Biochemist: The starting design is an 87-residue minibinder against a MADF domain-containing protein from Neoptera.

Target, possibly a single domain: MTQRLWLAEFIELYRNEPCLWQNKSKEYHDRERKSAAYKVLLEKIKEIDSTATIDTVKNKINTLRCTFKKEVLKVKSSQRSGSGKDDIYIPKLWYYDLLQFLTDQEVPRSSRSNISKDDEETNDVSK

Starting binder: SEEERLIAKYRKKLRAKLAELVNLNLPREEFEKRAARLYKLLAKIKKRLGKNPKARHMIQMYHLLAAIVAEDYAEEQKKKAAEAQNQ

Modelled complex:
Amino acid sequence: MTQRLWLAEFIELYRNEPCLWQNKSKEYHDRERKSAAYKVLLEKIKEIDSTATIDTVKNKINTLRCTFKKEVLKVKSSQRSGSGKDDIYIPKLWYYDLLQFLTDQEVPRSSRSNISKDDEETNDVSK
Amino acid sequence: SEEERLIAKYRKKLRAKLAELVNLNLPREEFEKRAARLYKLLAKIKKRLGKNPKARHMIQMYHLLAAIVAEDYAEEQKKKAAEAQNQ
Repeated sequence: MTQRLWLAEFIELYRNEPCLWQNKSKEYHDRERKSAAYKVLLEKIKEIDSTATIDTVKNKINTLRCTFKKEVLKVKSSQRSGSGKDDIYIPKLWYYDLLQFLTDQEVPRSSRSNISKDDEETNDVSK
Repeated sequence: SEEERLIAKYRKKLRAKLAELVNLNLPREEFEKRAARLYKLLAKIKKRLGKNPKARHMIQMYHLLAAIVAEDYAEEQKKKAAEAQNQ
């Protein structure tokens, strides 16, 4: 559990740095903001690995993103291929719900004021 | 800010209470007592800081972690009961 607590806190810190994941934002292209954000995450990693570097942070983020994307695909594939509800894939990643913000940034392309709506996107069924 | 200072204090309290809960060998009564205290703290934080986005994320995170710990605890108790019957 201590490792799970640390990872959950790392994910929340990552979520609080939109410049590292919100690819349609101005901050995503701001190298100084990204550098500052990586340093915040680096201090968190140093709690468990005092020798960590910025590359350690980038690798951790990349692993989380890759592992999460694979799990998302398993869920989507099971929804599409199975006619029985019993065939729906249940994510094995215990932190799956904590990373839903990575999919929520794919805002519907037809909406202009989608951020100001604060509707179903903030209360979606990703629980 | 004052809210950020409060959030940092509450995070330390939540972290400590969760750590006290992760012992898979707790008697059921003690586990339930500690879990209840954690949920009571989460409700208090929601009343005081529920409009703050950072606090909302923290509350969501600890609700999820508490549920996972409860699932891990229940599974471990079931496993130990099954092993004791097979011994």

How does the binder sit?

Structural biologist: Mainly on its third helix. There, binder His57 hydrogen-bonds to target Arg15, while Met61, Leu64, Leu65, Ile68 and Val69 cover a patch that includes target Met1, Leu5, Ala8, Trp94 and Leu98. Salt bridges join binder Asp72 to target Arg4, and the binder's own Arg15, in its first helix, to target Glu9. These structures and all effects on binding are computed predictions, not measurements.

Biochemist: The first step is p.Leu26Gln, at a binder loop leucine with no stable target contact. Does the binder become less sticky?

Structural biologist: No, it is predicted to become much stickier, and this becomes the working design. Gln26 makes no steady contact either, but binder His57 now meets target Glu12 and hydrogen-bonds to the target Leu98 backbone, and binder Gln60 reaches target Asp97. A polar residue may suit the loop better and help indirectly.

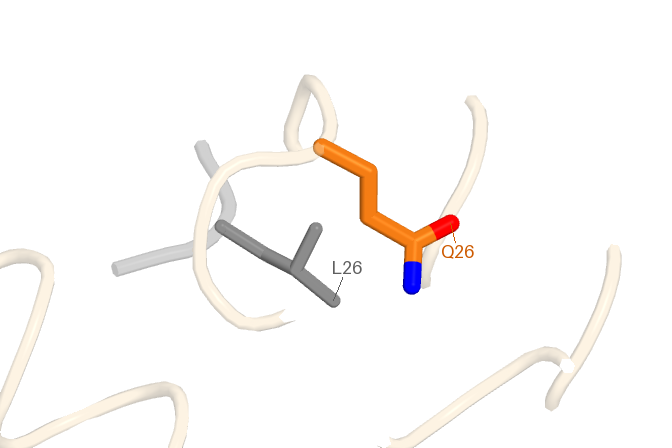
The p.Leu26Gln site, with the old side chain gray and the new orange; target residues, blue in close-ups, are too distant to appear here. Dashes in these pictures mark polar contacts in a single prediction; a bond that most other predictions lack is treated as absent in the text.

Biochemist: Binder His57 has those contacts and also lies against target Arg15. Does p.His57Lys push affinity up or down?

Structural biologist: Down, sharply, in the prediction. No reliable bound arrangement emerges. A flexible, positive lysine probably replaces the compact ring poorly, especially beside a target arginine.

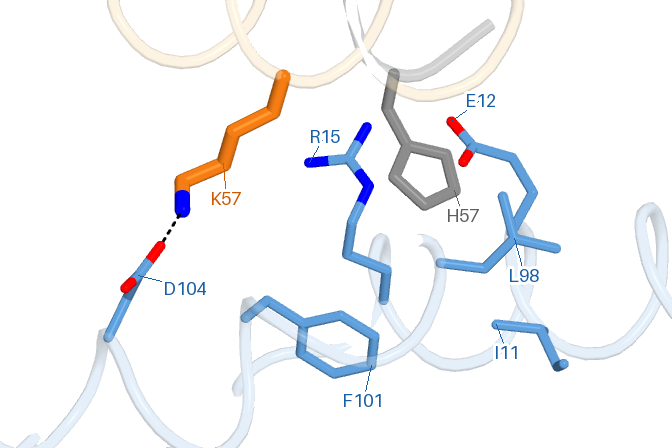
The p.His57Lys site with target Glu12, Arg15 and Leu98 among its neighbours.

Biochemist: Binder Gln60 rests against target Asp97 and Leu98. Does p.Gln60Thr weaken or strengthen the association?

Structural biologist: It strengthens the modelled association and joins the working design. Thr60 only grazes target Leu98. Binder His57 gains target Phe101 but loses its backbone hydrogen bond, and binder Met61 leaves target Leu98. The shorter, branched side chain may let the helix settle differently.

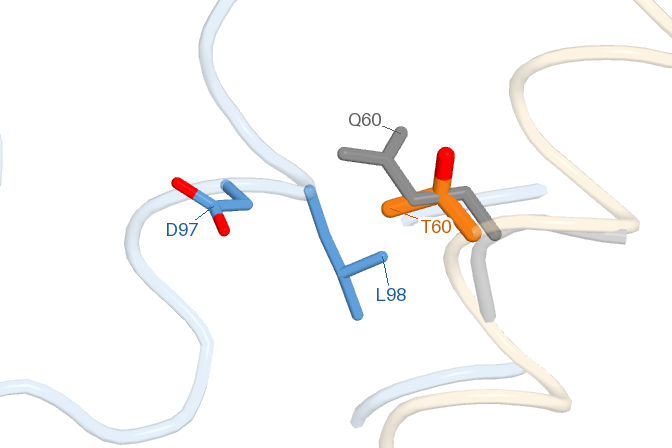
The p.Gln60Thr site with target Asp97 and Leu98.

Biochemist: Glu30, in the binder's second helix, has no lasting target contact. Does p.Glu30Lys make it bind better?

Structural biologist: No, predicted binding stays about the same, so Glu30 stays. Lysine finds no partner either, which probably explains why reversing the charge matters so little.

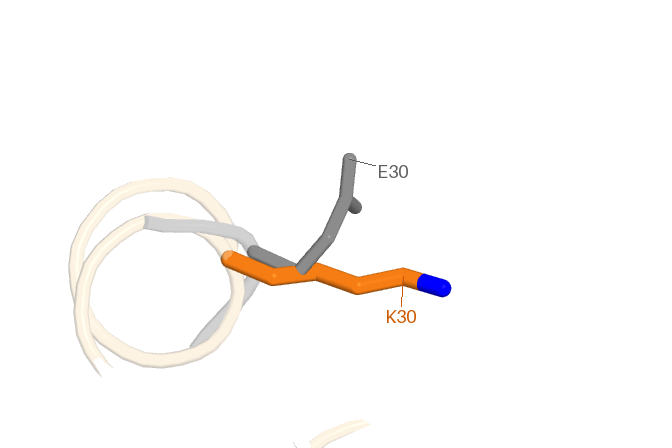
The p.Glu30Lys site, with no target residue close enough to draw.

Biochemist: Next, p.Thr60Ser replaces the threonine that brushes target Leu98. What is the binding consequence?

Structural biologist: Decline, and a large predicted one. The binder cannot be placed with confidence. Serine lacks threonine's methyl group, so a little branched bulk may matter, though so light a contact hardly explains the size of the drop.

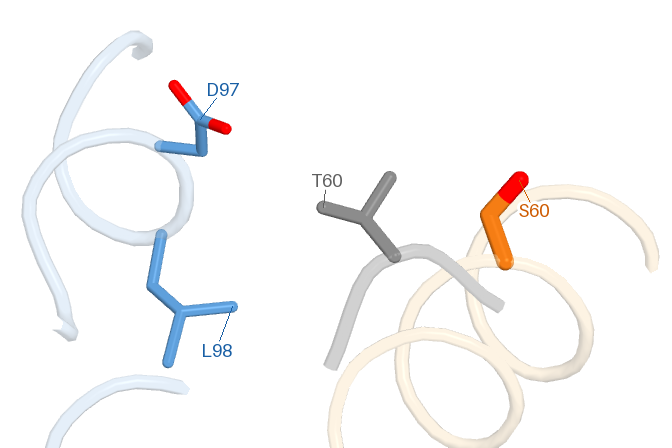
The p.Thr60Ser site with target Asp97 and Leu98.

Biochemist: Binder Met61 lies across target Ala8, Glu9 and Glu12. With p.Met61Trp, is the binder less sticky?

Structural biologist: Yes, it is expected to be far less sticky. It has no dependable docking position. Methionine can bend to follow the target helix, whereas tryptophan's rigid double ring is probably too large.

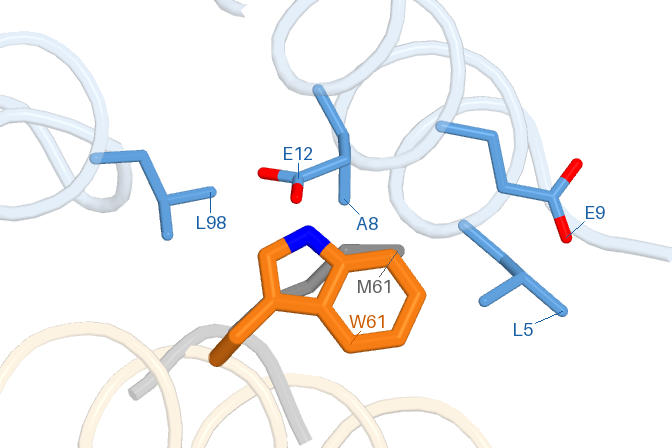
The p.Met61Trp site with target Leu5, Ala8, Glu9, Glu12 and Leu98.

Biochemist: In the working design, Arg11 of the first helix forms a salt bridge with target Glu12. Which way does p.Arg11Glu push affinity?

Structural biologist: Down, by a wide computed margin. The placement becomes uncertain, likely because an attractive pair turns into neighbouring negative charges.

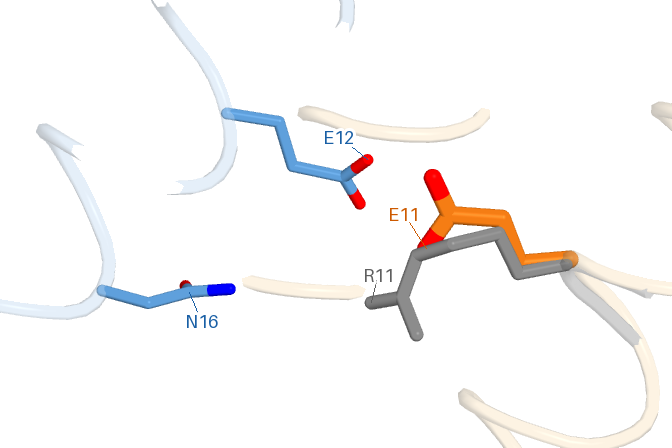
The p.Arg11Glu variant laid onto the earlier design's pose, with target Glu12 and Asn16.

Biochemist: Binder Leu64 nestles against target Trp94 and Leu98. Does p.Leu64Phe weaken or strengthen the association?

Structural biologist: It greatly weakens the predicted association, leaving no convincing complex. Both side chains are hydrophobic, so shape is the likely problem: a broad, flat ring may not fit where leucine does.

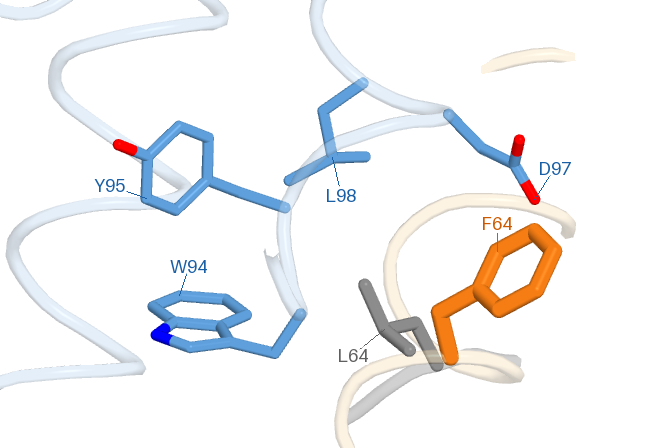
The p.Leu64Phe site with target Trp94, Tyr95, Asp97 and Leu98.

Biochemist: Back to the methionine over target Ala8, Glu9 and Glu12. Does p.Met61Lys improve binding?

Structural biologist: No, it is predicted to bind much worse, with no settled orientation. The glutamates might seem to invite lysine, but its charge may end up partly buried by target Ala8. Together with tryptophan, this suggests a need for something both slender and nonpolar.

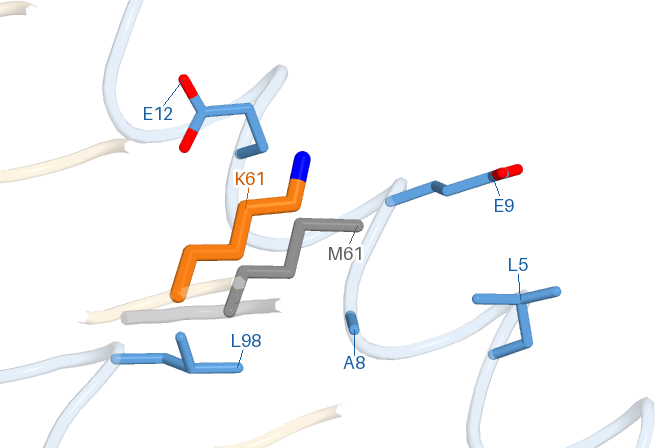
The p.Met61Lys site with target Leu5, Ala8, Glu9, Glu12 and Leu98.

Biochemist: Binder Arg15 pairs with target Glu9, close to the like charge of target Lys44. Give me a verdict on p.Arg15Lys.

Structural biologist: Decline, a steep one as modelled. Lysine keeps both the salt bridge and the unfavorable neighbour. Elsewhere, binder Lys54, His57 and Leu64 lose touch with target Asn16, Phe101 and Trp94, respectively. Arginine's longer reach may hold the binder at a better angle, which charge alone cannot ensure.

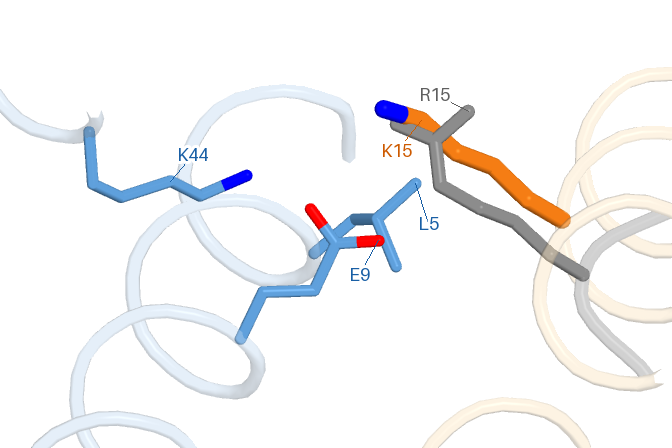
The p.Arg15Lys site with target Leu5, Glu9 and Lys44.

Biochemist: Ile45, in the binder's second helix, makes no consistent target contact. Does p.Ile45Val leave the binder less sticky?

Structural biologist: No, stickier, according to the prediction, and the working design takes it on. Val45 also stays off the interface, so contacts don't explain the gain. A slightly smaller side chain might adjust how the binder's helices fit together.

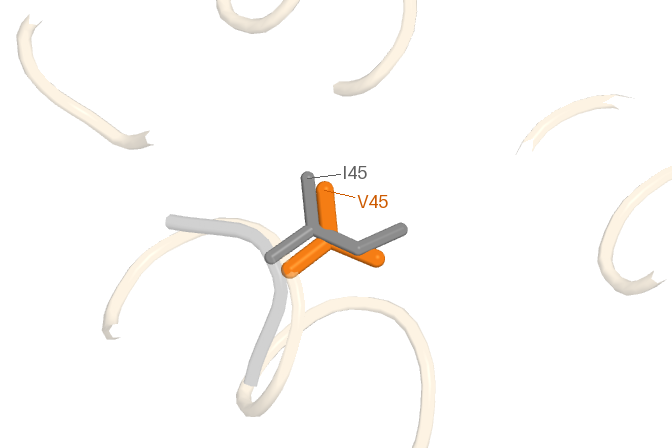
The p.Ile45Val site, with no target residue close enough to draw.

Biochemist: Binder Pro53, early in the third helix, just skims target Arg15. Does p.Pro53Ile move affinity up or down?

Structural biologist: Computed affinity goes far down. Ile53 has no steady target partner. Binder His57 gains a hydrogen bond to target Asn16 but leaves target Glu12 and Leu98, binder Arg11 loses its packing against that glutamate, and binder Arg15 nears target Lys44. Proline's constrained backbone may help position the start of this helix.

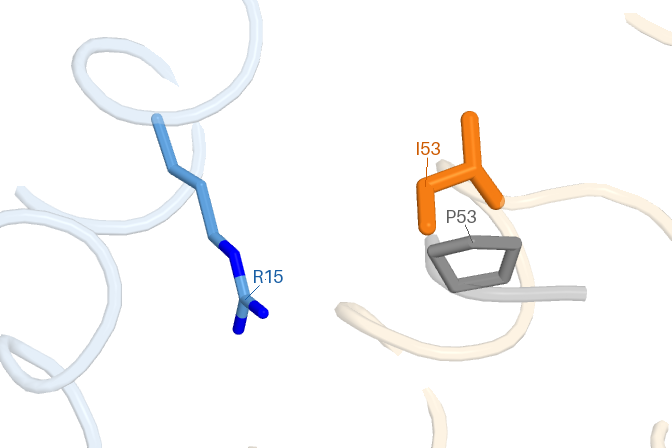
The p.Pro53Ile site with target Arg15.

Biochemist: Consider p.Arg11His, at the arginine that lies against target Glu12 and pairs with its charge. Is the association weaker or stronger?

Structural biologist: Much weaker, as predicted. His11 scarcely reaches that glutamate, and binder Met61 loses target Glu9, although binder Asp72 gains target Met1. Histidine is short and mostly neutral, so both replacements here suggest that a long, positive side chain matters.

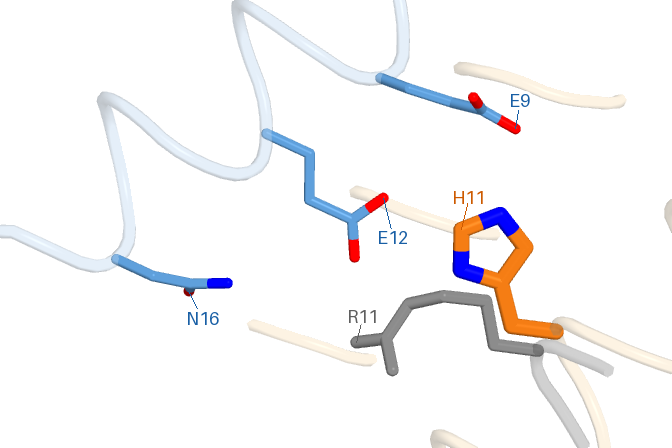
The p.Arg11His site with target Glu9, Glu12 and Asn16.

Biochemist: Binder His57 now sits among target Glu12, Arg15 and Leu98. Does p.His57Asp give better binding?

Structural biologist: No, modelled binding is far worse, and the binder's position is unresolved. Aspartate removes the ring's packing surface, and repulsion from target Glu12 may outweigh any attraction to target Arg15.

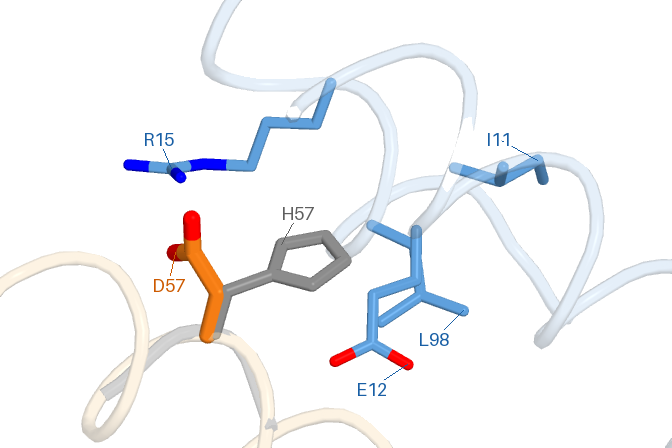
The p.His57Asp variant laid onto the earlier design's pose, with target Ile11, Glu12, Arg15 and Leu98.

Biochemist: Binder Leu65 covers target Arg4, Leu5 and Ala8. Sum up p.Leu65Tyr.

Structural biologist: Decline, in predicted binding. Tyr65 lies on target Leu5, Ala8 and Glu9, and the binder shifts. Its His57 gains hydrogen bonds to target Glu12 and Arg15, but binder Arg11 and Arg15 lose their salt bridges. The larger ring seems to displace the binder at a cost those new bonds don't repay.

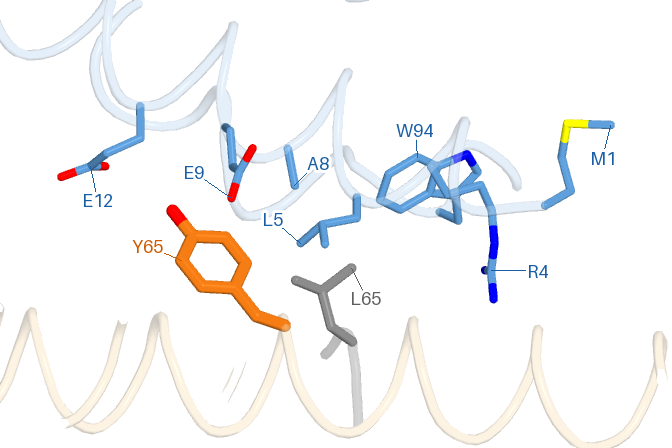
The p.Leu65Tyr site with target Arg4, Leu5, Ala8 and Glu9 among its neighbours.

Biochemist: Leu18, in the binder's first helix, makes only glancing contact with target Leu5. Is the p.Leu18Ala variant less sticky?

Structural biologist: Yes, far less in the prediction, with no trustworthy binding geometry. That faint contact doesn't account for it. Leucine may also brace the binder's own helices, where alanine would leave a gap.

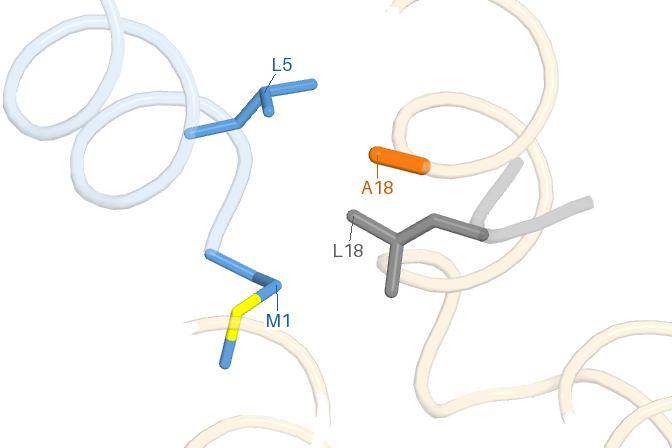
The p.Leu18Ala site with target Met1 and Leu5.

Biochemist: This step applies p.Leu64Phe with Val45 now present, and the leucine still against target Trp94 and Leu98. Does affinity rise or fall?

Structural biologist: Expected affinity falls steeply again, and no clear complex forms. The edit at binder position 45 apparently makes no room for the ring.

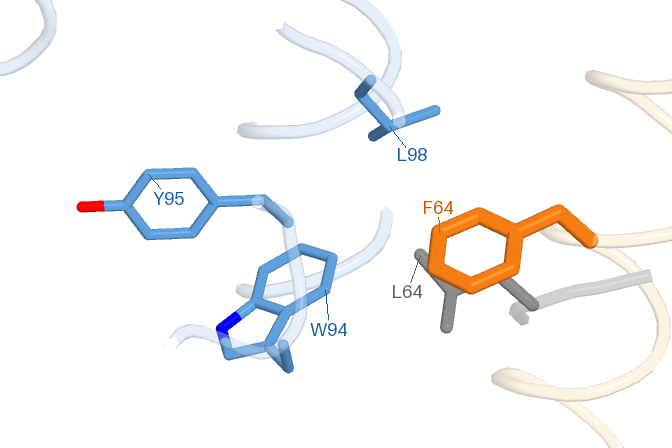
The p.Leu64Phe site with target Trp94, Tyr95 and Leu98.

Biochemist: And p.His57Arg, at the histidine touching target Glu12, Arg15 and Leu98: does it weaken or strengthen the association?

Structural biologist: It severely weakens the computed association, and the docking is again uncertain. Arginine could in principle pair with target Glu12, but may crowd and repel target Arg15. With lysine and aspartate also disfavored, a compact, largely neutral ring seems to suit this mixed-charge site.

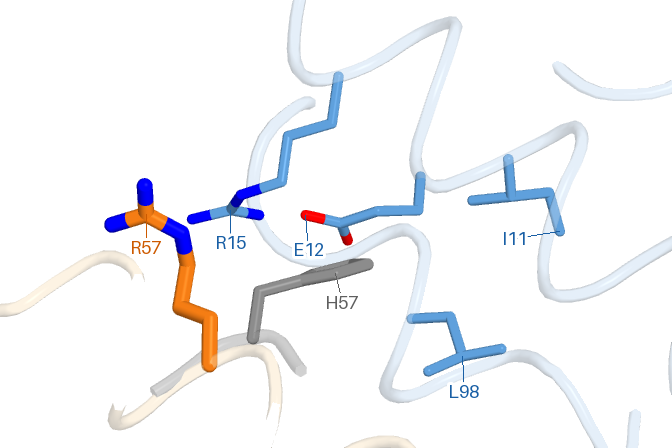
The p.His57Arg site with target Ile11, Glu12, Arg15 and Leu98.

Biochemist: Which design ranks highest overall?

Structural biologist: The one carrying p.Leu26Gln, p.Gln60Thr and p.Ile45Val. Its predicted binding is far better than the start's, and its interface is confidently modelled, though none of these residues is a main contact.

Its sequence: SEEERLIAKYRKKLRAKLAELVNLNQPREEFEKRAARLYKLLAKVKKRLGKNPKARHMITMYHLLAAIVAEDYAEEQKKKAAEAQNQ

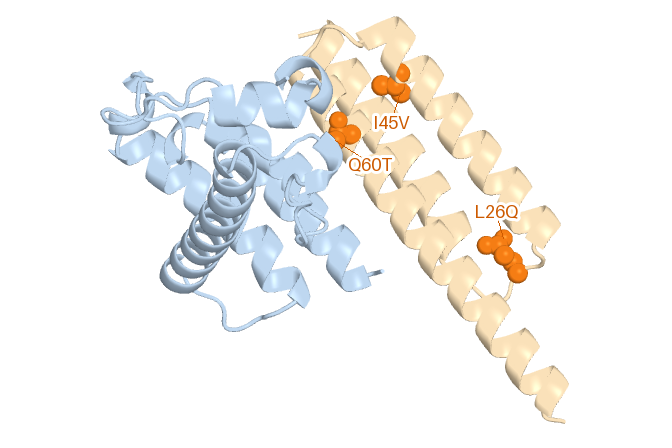
The final complex, with the target pale blue, the binder pale orange and side chains differing from the start as orange spheres.

Biochemist: So what does this target want from a binder?

Structural biologist: The predictions favor a helix with a closely fitted nonpolar face: flexible Met61 over target Ala8, Leu64 against target Trp94 and Leu98, and Leu65 against target Arg4, Leu5 and Ala8. Binder Val22, Ile68 and Val69 cover target Met1, though no step varies them. Alongside, the predictions prefer histidine at binder position 57, and arginines at 11 and 15 to pair with target Glu12 and Glu9. In supporting roles, they favor binder Leu18, Gln26, Val45, Pro53 and Thr60.

They argue against aromatic bulk at binder positions 61, 64 and 65, charged replacements at 57 or 61, and trimming Leu18 or Thr60. They also disfavor shortening either arginine, even at position 15, where lysine keeps the salt bridge.